# Nanobody mutations at the interface with endoribonuclease YbeY

The target was endoribonuclease YbeY from Pseudomonadota.

Target sequence: MLRSFQRWLEAIPALRRRKGMSEINILIVDGKSGRDYNRRFRARDYATNVLSFPYEPVAGEASGLLGDLVICAPVVAREAREQGKDPRDHYAHLAIHGALHLLGHDHEDDAEAERMEALERRILAGFGIADPYRGAEG

Starting nanobody, numbered sequentially rather than by an antibody scheme: QVQLQESGGGLVQAGGSLRLSCAASGYSLRFYMMGWYRQAPGKEREFVAAINRLGSTYYADSVKGRFTISRDNAKNTVYLQMNSLKPEDTAVYYCAASRGSYSPKIYWGQGTQVTVSS

The two are predicted to dock like this:
Amino acid sequence: MLRSFQRWLEAIPALRRRKGMSEINILIVDGKSGRDYNRRFRARDYATNVLSFPYEPVAGEASGLLGDLVICAPVVAREAREQGKDPRDHYAHLAIHGALHLLGHDHEDDAEAERMEALERRILAGFGIADPYRGAEG
Amino acid sequence: QVQLQESGGGLVQAGGSLRLSCAASGYSLRFYMMGWYRQAPGKEREFVAAINRLGSTYYADSVKGRFTISRDNAKNTVYLQMNSLKPEDTAVYYCAASRGSYSPKIYWGQGTQVTVSS
């Protein structure tokens, strides 16, 4: 699992350019913990698939840490089943999606959201993973 | 920013059903995680249901099996089907939109009153 996350994240162009000087922590949690994280830090009382927590360096600190991804394993499994996809492919999508948020990608408007989705599709296609947004139009 | 308008509220007897709608303007809902929250008099606003951009759904324990959230991205609309209504469901229901689970920003509608009589 850890080597897979490394492979997926290293396919992101901004991380490749940093030659391993960047760090992302990945926590895999159960449903109770995932709900607790989402309630405590996002005021949403349910377990969601992935949460991104950007790291803000203290003044004067030199750090390659970008932040944390908290991935809720039961939610990933349920969503993969509902979407008819391999759970491994769903983990890849969520890891790449979460990492792009830690890198400052934003979807505050539709154009930015479209660009971010397009980047996710391109990276996932490099791993032979089908477009996760194909059915989102309707 | 996205603007949300709820409709479909009203008075219904216990055991009855209502369907709430939330129409969005200004932005395409397909990029939003959508949800419903409710607030009874003298209580805090509480989570009811959510649906993410890929169609996965989440429910508060108190409404599981009775309420169904759905979305129609082509109509830029989110729905809440409420069945087997109880007096405890009486509240103002708010449509909510957010860009993702990492963001604390939630955009709210104006609310629609649901009153369930015993």

All complexes were modeled, and every binding outcome is a prediction rather than a measurement.

## CDR3 and the neighboring loops

Grafting S101Y onto the starting nanobody loosened its predicted grip. In CDR3, S101 had packed against target T48 and made backbone-mediated hydrogen bonds with R42 and V50. The candidate could not be placed reliably, so the cause remained unclear.

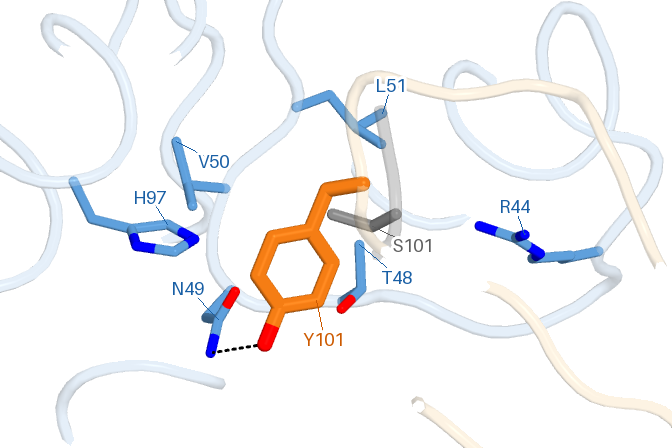
S101Y near target T48, N49 and V50, with the old side chain gray, the new one orange and target residues blue. Dashes in these pictures mark polar contacts in a single prediction; the description keeps to bonds found in a majority of the models.

With R30K and S56R, predicted affinity diminished sharply versus the parent. R30 in CDR1 had formed salt bridges with target E114 and E117, and S56 in CDR2 had rested against E79. No dependable binding mode emerged. Lysine may have bridged the glutamates less well, or arginine may have been repelled by target R78.

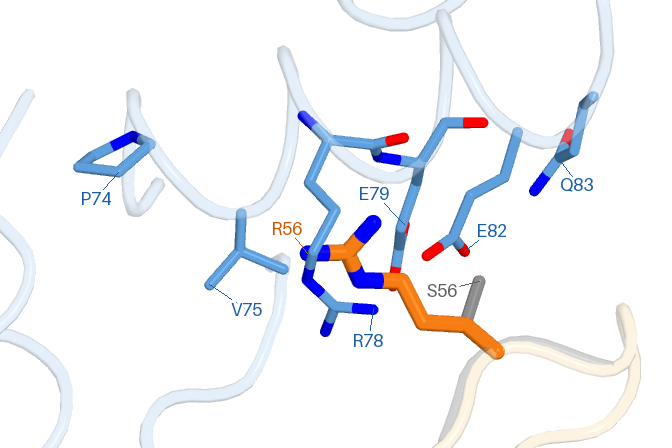
S56R, laid onto the parent's pose, near target R78, E79 and E82.

As for N52H with R53M, the nanobody was predicted to bind far worse. In CDR2, N52 had hydrogen-bonded to target E79, while R53 had paired with E117 and hydrogen-bonded to Y133. The new pose was uncertain, but methionine could not have reproduced arginine's polar interactions.

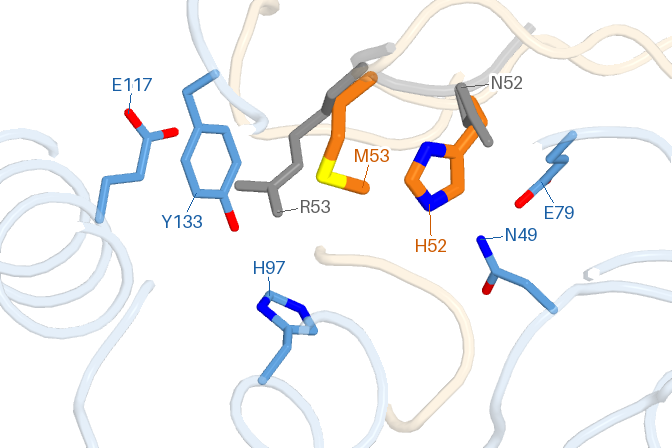
N52H and R53M with target E79, E117 and Y133.

S98D and S101Y were evaluated together, and the prediction was favorable. In CDR3, S98 had hydrogen-bonded to target R44, whereas D98 formed salt bridges with both R42 and R44. Y101 packed against target H101 and hydrogen-bonded to D106, although binder D61 and R99 lost salt bridges. Because S101Y alone had fared worse, charge pairing by D98 probably drove the gain, though it was not tested separately. This candidate became the parent.

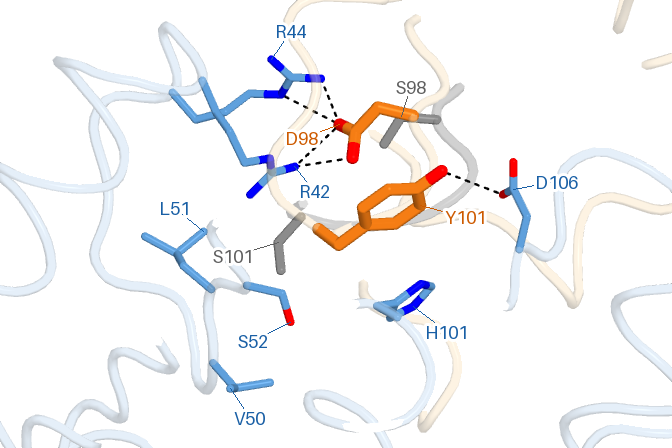
S98D and S101Y with target R42, R44, H101 and D106.

Assessing S28D with Y101L returned a large predicted loss, with no trustworthy pose. S28 in CDR1 had hydrogen-bonded to target D110, so an aspartate there risked repulsion. Leucine also lacked the hydroxyl that Y101 could offer target D106.

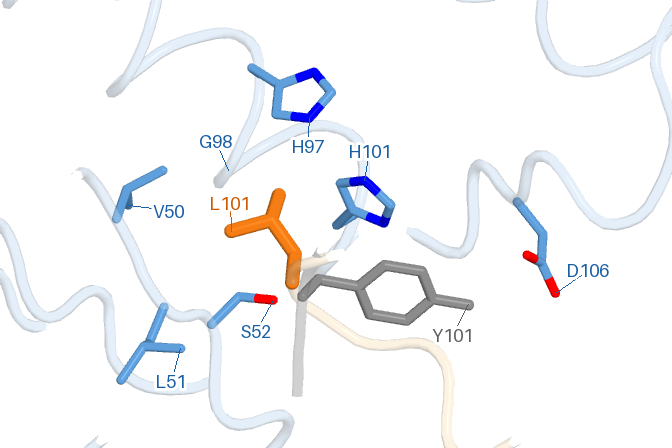
Y101L near target H97, H101 and D106.

F31M and I106W were modeled next and appeared to impair binding severely. F31 in CDR1 had lain against target D110, A113, E114 and E117, and I106 in CDR3 against R44. The model settled on no convincing arrangement. Losing the flat ring or adding bulk beside target R44 could each have disturbed the fit.

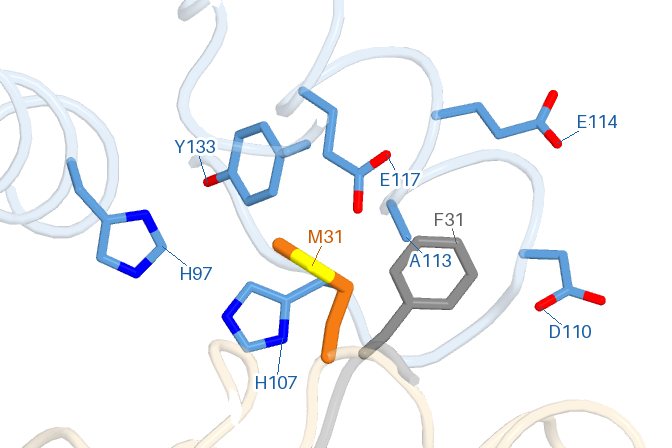
F31M beside target D110, A113, E114 and E117.

## The surfaces facing target Y46, E108 and Y133

Introducing M33D into the parent improved its predicted grip. M33 in CDR1 had packed against target Y46, whereas D33 made no persistent contact, and binder R53 lost its salt bridge to target E117. Aspartate may have suited the positive charge of nearby target R42, but the contacts did not explain the gain. M33D was carried forward.

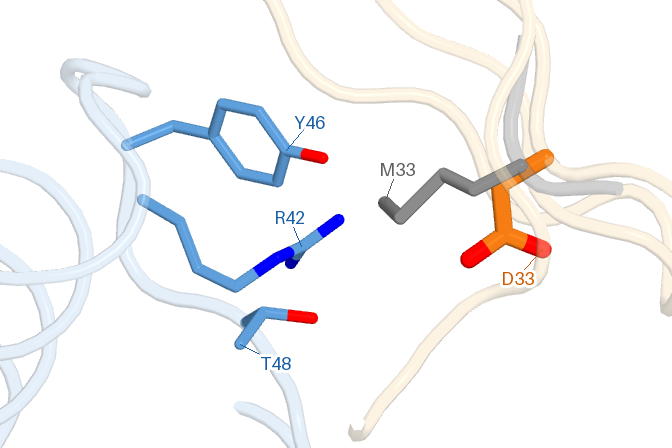
M33D near target R42, Y46 and T48.

Predicted affinity fell below the parent's with Y58G and R99V. Y58 in CDR2 had packed against target Y46 and hydrogen-bonded to E79, while glycine only grazed Y46. In CDR3, valine still touched target E108 but gave up arginine's salt bridge to it and its hydrogen bonds with H107. New contacts from binder Y32 apparently did not compensate.

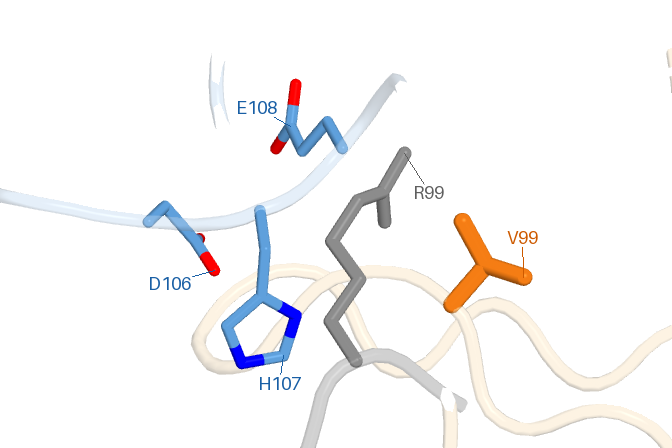
R99V beside target D106, H107 and E108.

With L54I, the nanobody ended up binding worse in the model. L54 in CDR2 had packed against target Y133; isoleucine kept that contact and added Q83. The contacts therefore did not account for the loss, though branching closer to the backbone may have suited the site less well.

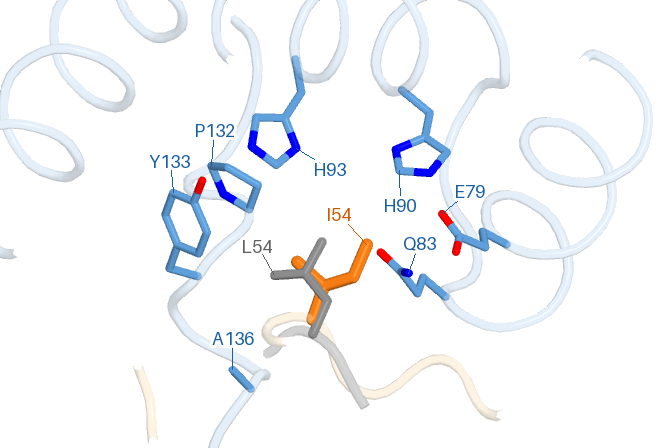
L54I among target Q83, H93 and Y133.

Y27R with Y101S drew a favorable prediction. In CDR1, R27 packed against target D109 as tyrosine had, and added a hydrogen bond to the E108 backbone. Its charge plausibly suited this acidic loop. The restored binder S101 only brushed target R42 and H101, giving up tyrosine's packing on the latter. Neither mutation was isolated, and both passed into the new parent.

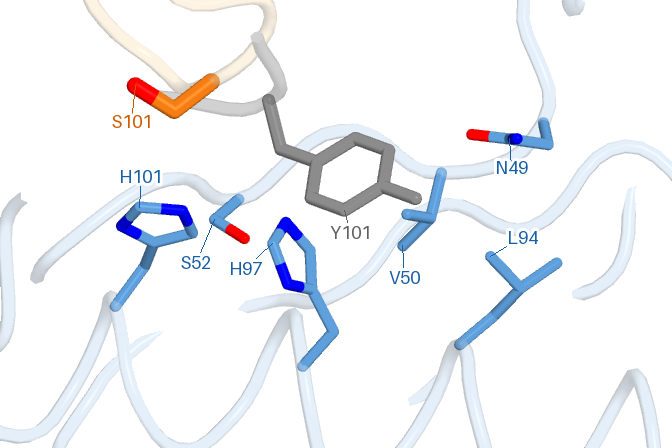
Y101S near target V50, S52 and H101.

The computed verdict on A50G was a loss. A50 in CDR2 had packed against target Y46, and glycine kept no stable contact. Framework residue F47 also lost its packing on target D45. Even a methyl group therefore seemed useful here, perhaps by supporting the fit around Y46.

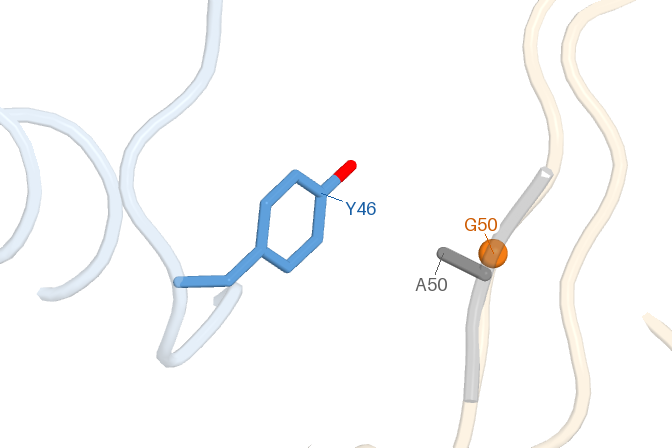
A50G beside target Y46.

## The charged patches and the edge of CDR2

Modeling R30T with D98P suggested impaired binding. Threonine lost arginine's salt bridges to target E114 and E117. Proline still touched target R44 but could not form aspartate's salt bridges to R42 and R44. Binder Y32 gained hydrogen bonds, which apparently did not offset the missing charge pairs.

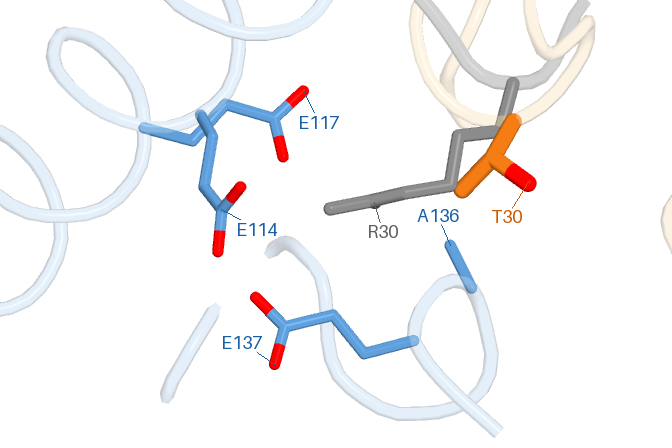
R30T near target E114, E117 and E137.

Adding S28I and S56A to the parent greatly loosened its predicted grip. I28 kept the backbone hydrogen bond to target D110 and added packing there, while A56 still rested on E79. Binder R99 lost its salt bridge to target D106. These modest changes did not explain so large a loss, although both mutations removed hydroxyls beside acidic residues.

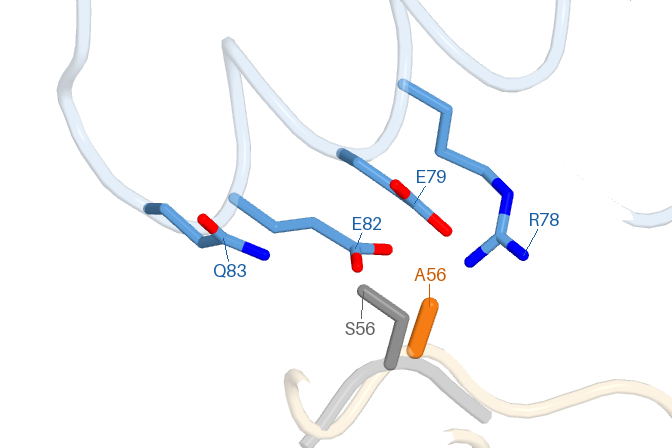
S56A near target R78, E79 and E82.

Predicted affinity dropped steeply with R27V and L54G. Valine lost arginine's hydrogen bond to the target E108 backbone and its packing on D109. Glycine gave up leucine's contact with target Y133 and scarcely reached Q83. Both shorter residues thus withdrew from the target, and either could have been responsible.

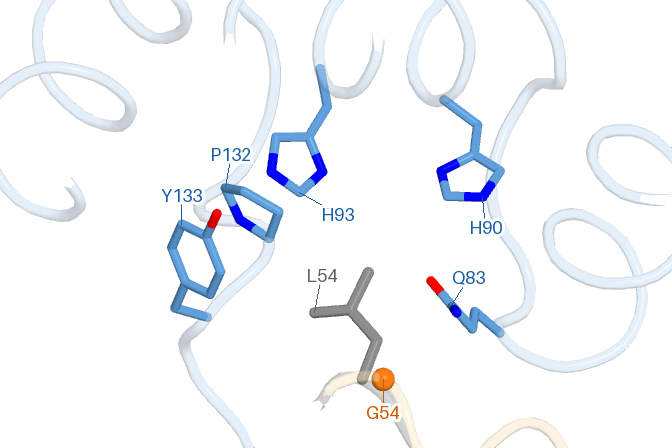
L54G near target Q83, H93 and Y133.

As for L29F with I106P, the nanobody was expected to bind far worse. Neither leucine nor phenylalanine at CDR1 position 29 held a lasting target contact, so any effect there was probably indirect. Proline largely lost isoleucine's packing on target R44 and may have distorted CDR3. Binder R99 also lost its salt bridge to target D106.

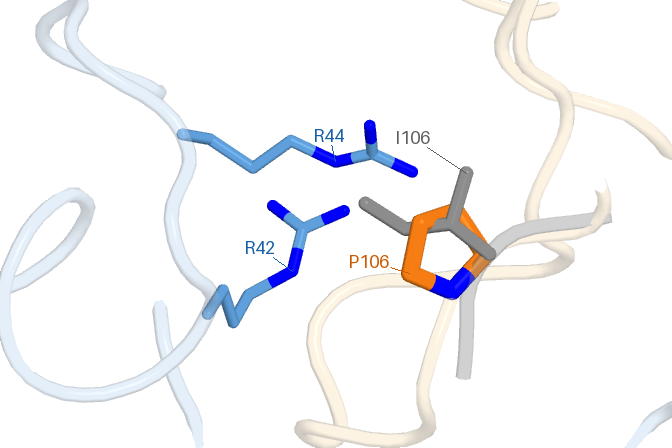
I106P beside target R42 and R44.

## The assembled interface

The best design carried Y27R, M33D and S98D, with position 101 returned to serine. It was predicted to bind far better than the starting nanobody, although its modeled interface was only moderately certain.

Final sequence: QVQLQESGGGLVQAGGSLRLSCAASGRSLRFYDMGWYRQAPGKEREFVAAINRLGSTYYADSVKGRFTISRDNAKNTVYLQMNSLKPEDTAVYYCAADRGSYSPKIYWGQGTQVTVSS

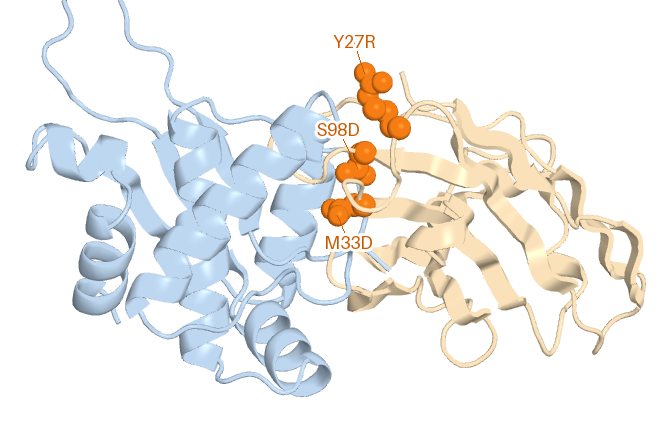
The final complex, with the target pale blue, the nanobody pale orange and side chains that differ from the start as orange spheres.

The predictions favored matching the target's charged patches. Binder D98 paired with target R42 and R44, while arginines at binder positions 27, 30 and 99 faced the acidic stretch from target D106 to E117. Aspartate was also preferred to methionine at binder position 33, despite making no steady contact.

The favored packing placed binder F31 against the helix bearing target A113, A50 and Y58 against target Y46, L54 against Y133, and I106 against R44. Polar binder residues N52 and Y58 hydrogen-bonded to target E79, and R53 to H107. Small polar serines remained at binder positions 28, 56 and 101.

The predictions argued against removing the salt bridges, placing an acid beside target D110, trimming packing residues to glycine or introducing proline into CDR3. Most of these cautions came from paired mutations, so individual blame remained uncertain. Only A50G, L54I and S101Y were unfavorable on their own, the last in the absence of D98.